The starting design is an antibody Fv modelled against a pyridoxamine 5'-phosphate oxidase family protein from Aeriscardovia sp.

Target: MKLTEEMKDFVNHNLCYVATESDEGKLDLGPKMSMQVLDDSHLMYYERTAGQTYRNLEANGKICIASANLQEKKGFRFYGKVVLHRDGKIFEDACKYAETHSLKKPTVVPVIEVTEIQYLDPARAGKNYEG

Starting design: VH: QVQLQETGGGLVQPGGSMKISCVTSGFPLGFPIISWVRQSPGKGLEWVAEIRVIFDETTTYYAPSVKGRFTVSRDDSQNMVYLQMNNLRAEDTGIYYCAQAPFFRGDFLYWGQGTTVTVSS VL: DIVLTQTPLTLPVSPGQRATISCRASQSIPETALHGINWYQQKPGQPPKLLVHAGKFLYSGVPARFSGSGSGTDFTLTIHPVEPEDFATYYCQQSDELPLTFGGGTKLEIK

Modelled complex:
């Protein structure tokens, strides 16, 4: 599913929270400050802590990404399919970014192929983006 | 909408000091990464200093050209960012912008209108 | 420090033509969305305005005639077709490492 320019701007300029679920149904929710647009249909972030979010993604790949901006009265929710990168160019570029910015290197780079997008704005809350 | 406005520029002698300010408005106050970027005919656009908050810690960064002479600070209760400029030189002359970047620094999405600092005898 | 060299310094074009502005970095810039080359437009008496972020993503509300591309050390901003309101100065900027640095600017002028 292709992202609009508005959605790409929004993701790159607002804090995103990532929700995941264990196989036992326990929810995990946290901010991922490195969440970014990789291309027209993919999001990615740099998983540095390798905590519960990572363990949940590794186990079942279920993900929901949400972001909202109160001043703009806008928000989006993204669902997708996750591929975990531990090597290759995407991972190497993330490691270089960490090195040049004196940040902890990522353990893994989750890449999300977006499959469903919902609005979180007051006027359109819960509605799907149709494409 | 995020808005930025600089104040406090003017004429100052070489070796002198000046403090300029940036009034911020927008949400959320705990997240803004604010940089000072200056512009002069001889040097174009030059990033000068940055202040950000990470996990309740305030971190500052400076360009080599101003390190040791300039101090950036913020007062979140008043939505203000400050640039204290000491030991000013003629090469510090320019238009000073405050600009806001997202959580990962990079692109300056919001800019003020600028305030002019002139360092001259 | 990463030095950005913009060419040409001045680019005369007529409305309707294609303008291509080059930005060359002194070292390779990673191809991730969070860093890379950003592009700004500046008109006299105004602050810079963001056009392209992360090398290739057009900021919302910027006309589709603007595009950014490139990799490694070589990056371009393309304007096609050039409109009368596009005559301004354009700057590239890198966000890969501190200190953040800008190119020297390219003035797009009416031919």
């Amino acid at each position: 599913m292709k992202l609009t320019e508005e959605m790409k701007d929004f993701v790159n300029h607002n804090l995103c929270y990532v929700a995941t679920e264990s196989d036992e149904g326990k929810l995990d929710l946290g901010p991922k400050m490195s969440m970014q647009v990789l291309d027209d249909s993919h999001l990615m972030y740099y998983e540095r802590t390798a905590g519960q979010t990572y363990r949940n993604l590794e186990a079942n790949g279920k993900i929901c990404i949400a972001s909202a901006n109160l001043q703009e009265k806008k928000g989006f929710r993204f669902y997708g399919k996750v591929v975990l990168h531990r090597d290759g160019k995407i991972f190497e570029d993330a490691c270089k970014y960490a090195e040049t910015h004196s940040l902890k290197k990522p353990t893994v780079v989750p890449v999300i192929e977006v499959t469903e997008i919902q609005y979180l704005d007051p006027a359109r809350a819960g509605k799907n983006y149709e494409g | 909408q995020v808005q930025l406005q600089e104040t406090g520029g003017g004429l100052v002698q070489p070796g002198g000091s000046m403090k300029i300010s940036c009034v911020t408005s927008g949400f959320p106050l705990g997240f803004p990464i604010i940089s000072w970027v200056r512009q002069s005919p001889g040097k174009g656009l030059e990033w000068v200093a940055e202040i950000r908050v990470i996990f309740d810690e305030t971190t500052t960064y400076y360009a080599p050209s101003v390190k040791g002479r300039f101090t950036v600070s913020r007062d979140d209760s008043q939505n203000m960012v400050y640039l204290q400029m000491n030991n000013l030189r003629a090469e510090d002359t320019g238009i000073y912008y405050c600009a806001q970047a997202p959580f990962f620094r990079g692109d300056f999405l919001y800019w003020g209108q600028g305030t002019t600092v002139t360092v001259s005898s | 420090d990463i030095v950005l060299t913009q060419t040409p310094l001045t680019l005369p074009v007529s409305p309707g033509q294609r303008a291509t502005i080059s930005c060359r970095a002194s070292q390779s810039i990673p191809e991730t969305a969070l860093h890379g080359i950003n592009w700004y437009q500046q008109k006299p008496g105004q602050p810079p305005k963001l056009l392209v972020h992360a090398g290739k993503f057009l900021y919302s509300g910027v006309p589709a005639r603007f595009s950014g591309s490139g990799s490694g050390t070589d990056f371009t901003l393309t304007i096609h077709p050039v409109e009368p309101e596009d005559f301004a100065t354009y700057y590239c900027q890198q966000s890969d490492e501190l200190p953040l640095t800008f190119g020297g600017g390219t003035k797009l002028e009416i031919k």

Each chain is numbered sequentially, not by an antibody scheme. Heavy CDR-H3 lies against target His13, Asn14, Leu15, Met33 and Tyr97. Light CDR-L2 runs along the target helix bearing Lys8, Asp9 and Asn12, CDR-L1 meets the strand at Gln36 and Val37, and CDR-L3 reaches Thr100 and His101. All structures and binding effects here are computed, not measured.

With light F57I, the design is expected to be a much stronger binder than the start. This CDR-L2 position touches target Lys8, Val37 and Asp39 as phenylalanine, and Lys8, Val37 and Asp9 as isoleucine. The compact, branched side chain may fit better between helix and strand, and heavy Tyr61 and light Leu98 also gain contact with target His101. This design becomes the incumbent.

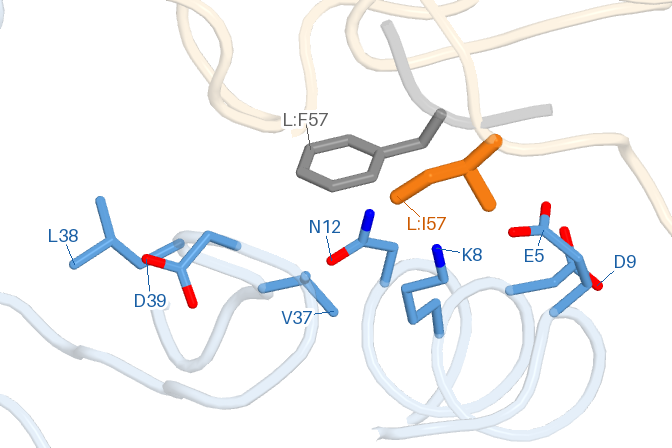
Light F57I near target Lys8, Asp9, Val37 and Asp39, with the old side chain gray, the new one orange and target residues blue. In every panel, a dashed line is a polar contact in that particular model; some don't hold up in repeat predictions, and the text doesn't count them.

Light S60N leaves predicted binding about level with the incumbent. Ser60 in CDR-L2 makes a backbone hydrogen bond to target Asp9, whereas asparagine only brushes Asp9, Glu72 and Lys74. That bond seems to count for little, and serine stays.

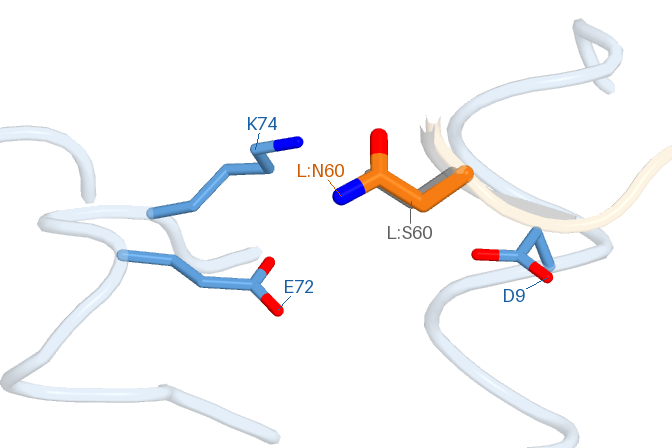
Light S60N with target Asp9, Glu72 and Lys74.

Heavy L109W makes the modelled interaction much weaker. Both leucine and tryptophan rest against target His13 from this CDR-H3 position, while a salt bridge from light Asp96 to target Lys96 disappears. The bulky indole may disturb how the loop sits, though the contacts hardly explain so large a drop. Leucine is kept.

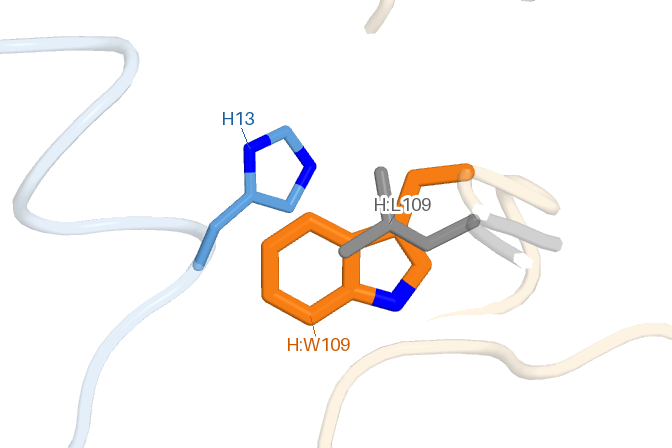
Heavy L109W with target His13.

Predicted binding is essentially unchanged by heavy F55S. Neither residue makes a lasting target contact from this spot in CDR-H2. Target His101 trades heavy Tyr61 for light Ser95 and Asp96 as partners, to no net benefit, and the incumbent stands.

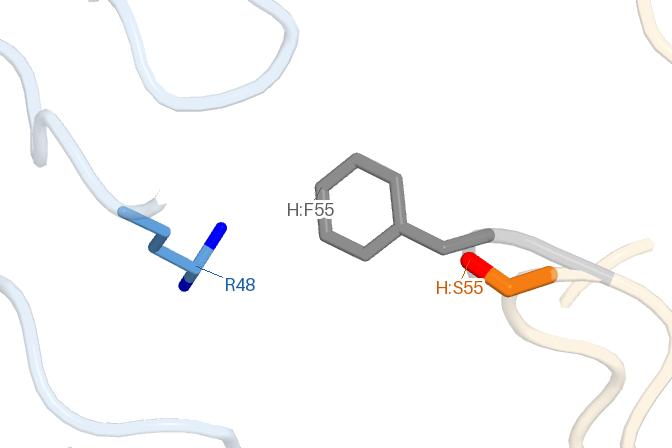
Heavy F55S with target Arg48.

Heavy F103V is expected to be a far weaker binder. In CDR-H3, the Phe103 ring covers target Asn14, Leu15 and Met33, while valine just grazes Met33. Valine is hydrophobic too, but apparently too short to fill this patch, and the substitution is dropped.

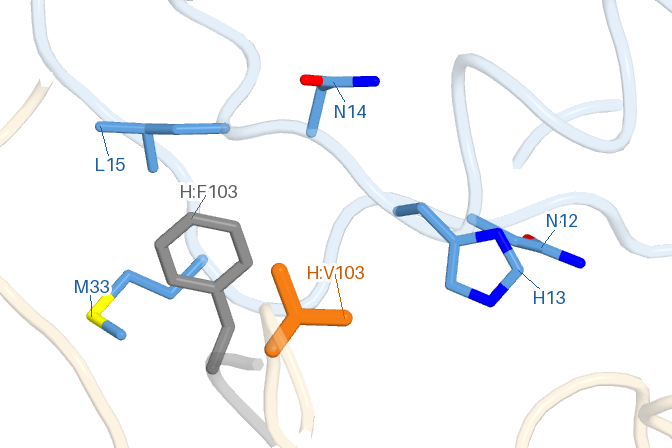
Heavy F103V with target Asn14, Leu15 and Met33.

Next door, heavy F104L has little effect on the modelled interaction. Leucine gives up the ring's contacts with target Met33 and Ser34 but keeps the one with Leu103 and the backbone hydrogen bond to Tyr97. A smaller hydrophobic residue seems sufficient here, but with nothing gained, phenylalanine remains.

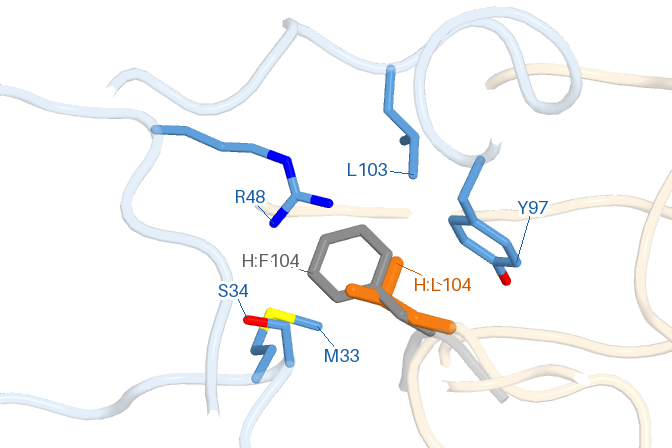
Heavy F104L with target Met33, Ser34, Tyr97 and Leu103.

With heavy F103S, predicted binding is weaker. Serine loses the ring's hold on target Asn14, Leu15 and Met33 and sits at the fringe of Asn12 and Met33. This again suggests a need for a large nonpolar surface, although the contacts do not show why serine costs less than valine. Phe103 stays.

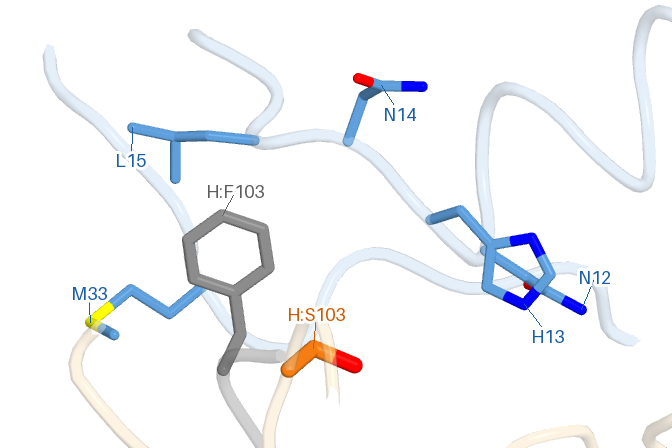
Heavy F103S with target Asn12, Asn14, Leu15 and Met33.

The modelled interaction gets weaker with light H35L. His35 in CDR-L1 leans on target Tyr97 and hydrogen bonds to Tyr46. Leucine keeps the first contact but has no polar group for the second, which probably accounts for the loss. Histidine is retained.

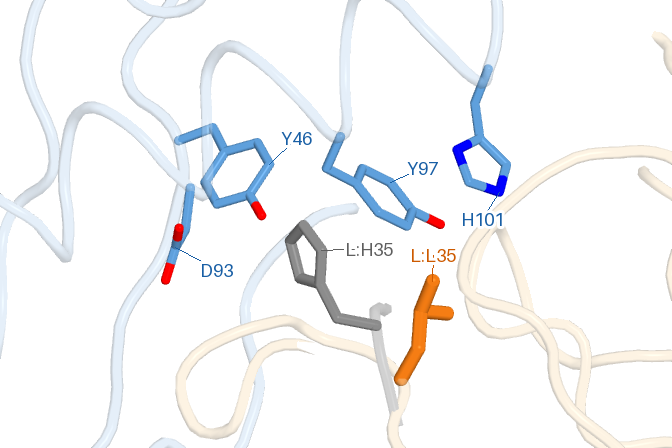
Light H35L with target Tyr46 and Tyr97.

Light D96E is expected to bind about as well as the incumbent. Asp96 in CDR-L3 forms a salt bridge with target Lys96, and the longer glutamate instead makes backbone hydrogen bonds to Thr100 and His101. The exchange appears even and is not carried forward.

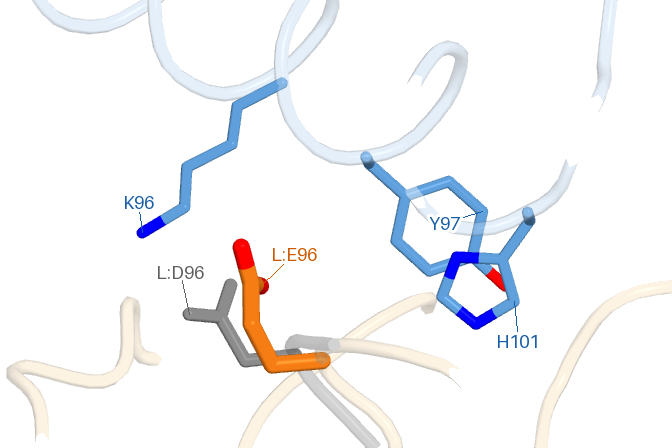
Light D96E with target Lys96 and His101.

For heavy L109D, predicted binding is much weaker. Leucine lies against target His13, but the aspartate design cannot be placed reliably, so its contacts are unknown. A short, charged side chain is plausibly a poor replacement at a nonpolar contact. Leu109 remains.

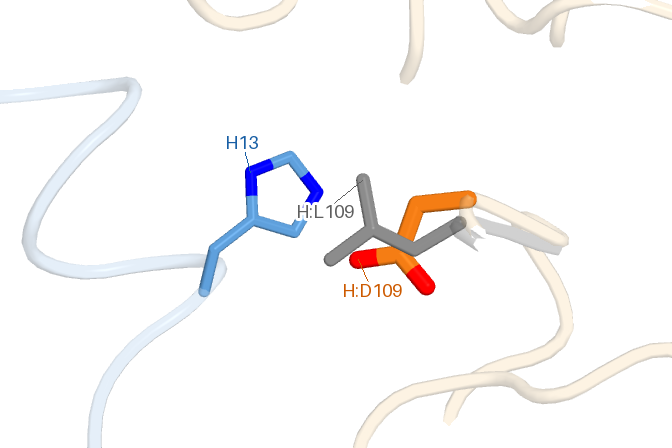
Heavy L109D, overlaid on the earlier design's pose, with target His13.

Light Y59R is expected to be a stronger binder. Tyr59 in CDR-L2 touches target His13, whereas arginine forms a salt bridge with Asp9, one helical turn away. Pairing with that acid is the likely benefit, though contacts also shift around target His101, which now bonds with heavy Arg52 and light Ser95. The incumbent becomes light F57I/Y59R.

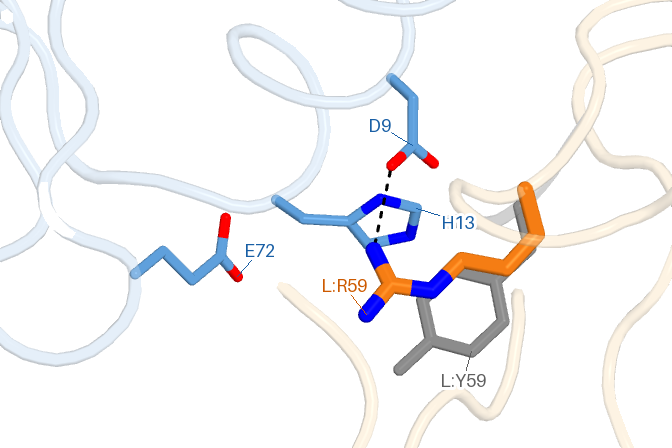
Light Y59R with target Asp9, His13 and Glu72.

On that background, light D96Q makes the modelled interaction stronger. Aspartate here has a backbone hydrogen bond to target Thr100, and glutamine adds one to His101. Glutamate made both bonds in the earlier background without benefit, so they are unlikely to be the whole explanation. Removing the negative charge may help. The incumbent is now light F57I/Y59R/D96Q.

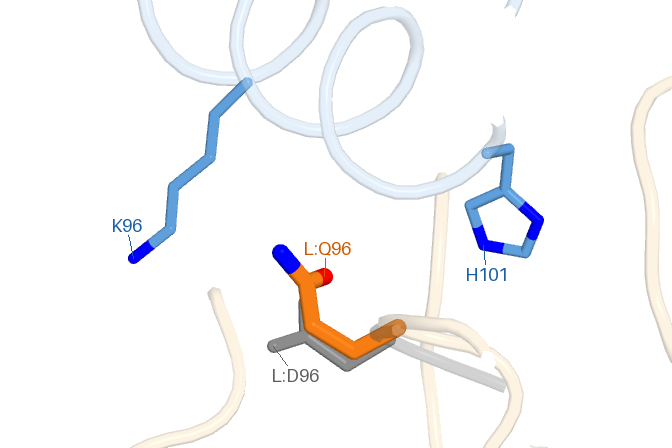
Light D96Q with target Lys96 and His101.

Heavy R105K brings no appreciable change in predicted binding. Both basic residues touch target Asn12 from CDR-H3, and lysine adds hydrogen bonds to the backbone of Asn12 and Met35. Heavy Phe104 meanwhile loses target Ser34 and Arg48, perhaps offsetting the gain. Arginine is kept.

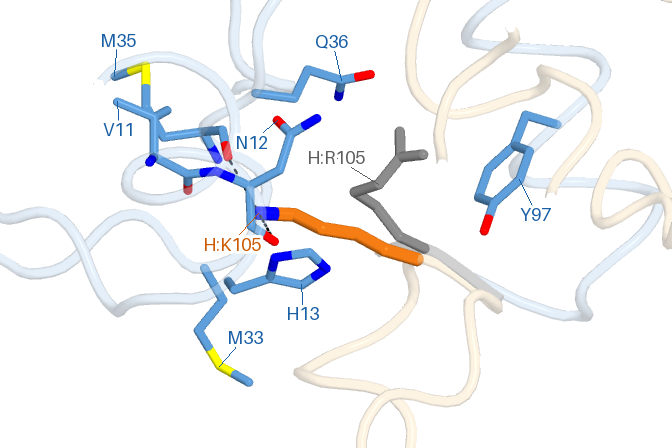
Heavy R105K with target Asn12, Met33 and Met35.

Predicted binding is weaker after light R59Q. The salt bridge to target Asp9 gives way to a hydrogen bond with His13. Since neutral tyrosine and glutamine both trail arginine, positive charge seems to be what this position rewards, and Arg59 stays.

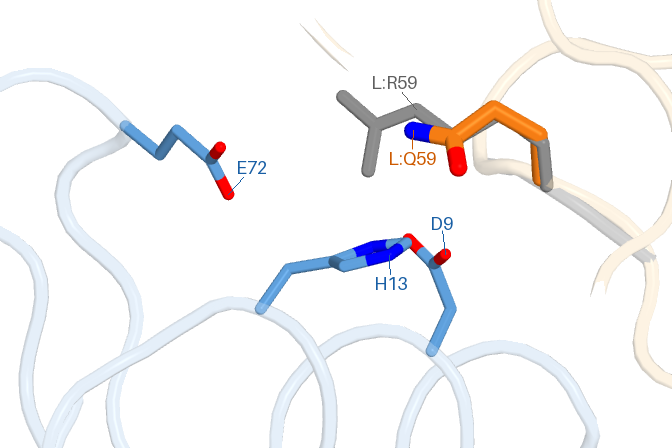
Light R59Q with target Asp9 and His13.

Heavy F103D is expected to be a weaker binder than the incumbent. Phenylalanine now rests on target Met33, while aspartate makes only glancing contact with Met33 and Asn12. Like valine and serine, it presumably offers too little nonpolar surface, and it is set aside.

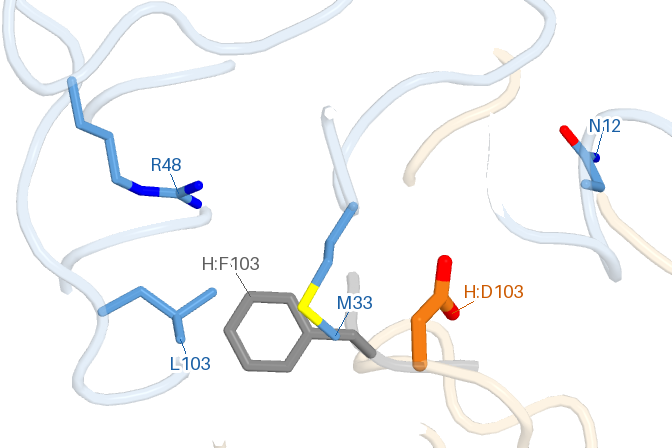
Heavy F103D with target Asn12 and Met33.

The modelled interaction holds steady with heavy D107F. Asp107 in CDR-H3 hydrogen bonds to target His13, and phenylalanine lies against Asn12 instead. Such different chemistry with a similar result suggests a tolerant position. The incumbent is unchanged.

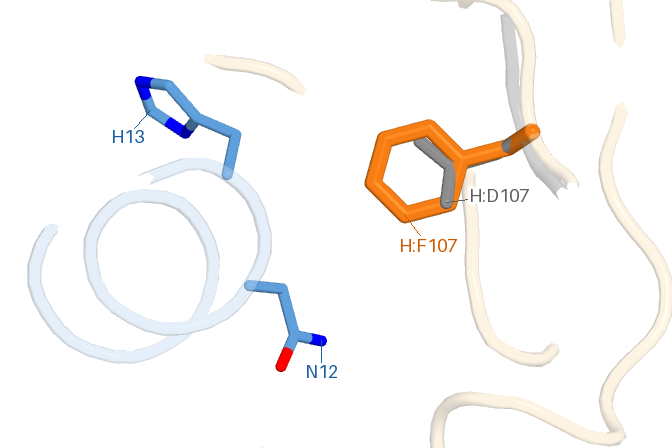
Heavy D107F with target Asn12 and His13.

The best design overall is light F57I/Y59R/D96Q with the original heavy chain. It has a confidently modelled interface and is expected to be a much stronger binder than the start.

Final design: VH: QVQLQETGGGLVQPGGSMKISCVTSGFPLGFPIISWVRQSPGKGLEWVAEIRVIFDETTTYYAPSVKGRFTVSRDDSQNMVYLQMNNLRAEDTGIYYCAQAPFFRGDFLYWGQGTTVTVSS VL: DIVLTQTPLTLPVSPGQRATISCRASQSIPETALHGINWYQQKPGQPPKLLVHAGKILRSGVPARFSGSGSGTDFTLTIHPVEPEDFATYYCQQSQELPLTFGGGTKLEIK

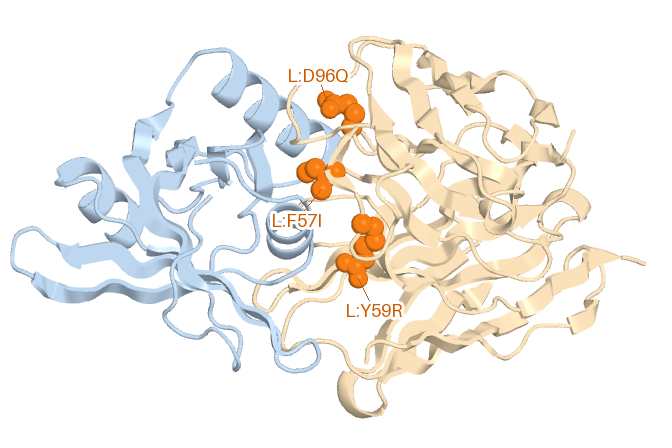
The whole final complex, with the target pale blue, the binder pale orange and side chains that differ from the start as orange spheres.

Against this target, the predictions favor a light chain matched to two helices. At the first, they prefer isoleucine over phenylalanine at light 57, between target Lys8 and Val37, and a positive arginine at light 59, facing Asp9. At the second, they prefer neutral glutamine at light 96, near target Thr100 and His101. Light 35 does better as histidine, which can hydrogen bond, than as leucine.

On the heavy chain, the predictions favor a large aromatic at 103 over target Met33 and a mid-sized hydrophobic residue at 109 against His13. Heavy 55, 104, 105 and 107 and light 60 each tolerate the one alternative tried. The choices to avoid, for predicted binding, are small or acidic residues at heavy 103, very bulky or acidic ones at heavy 109, and giving up the charge at light 59.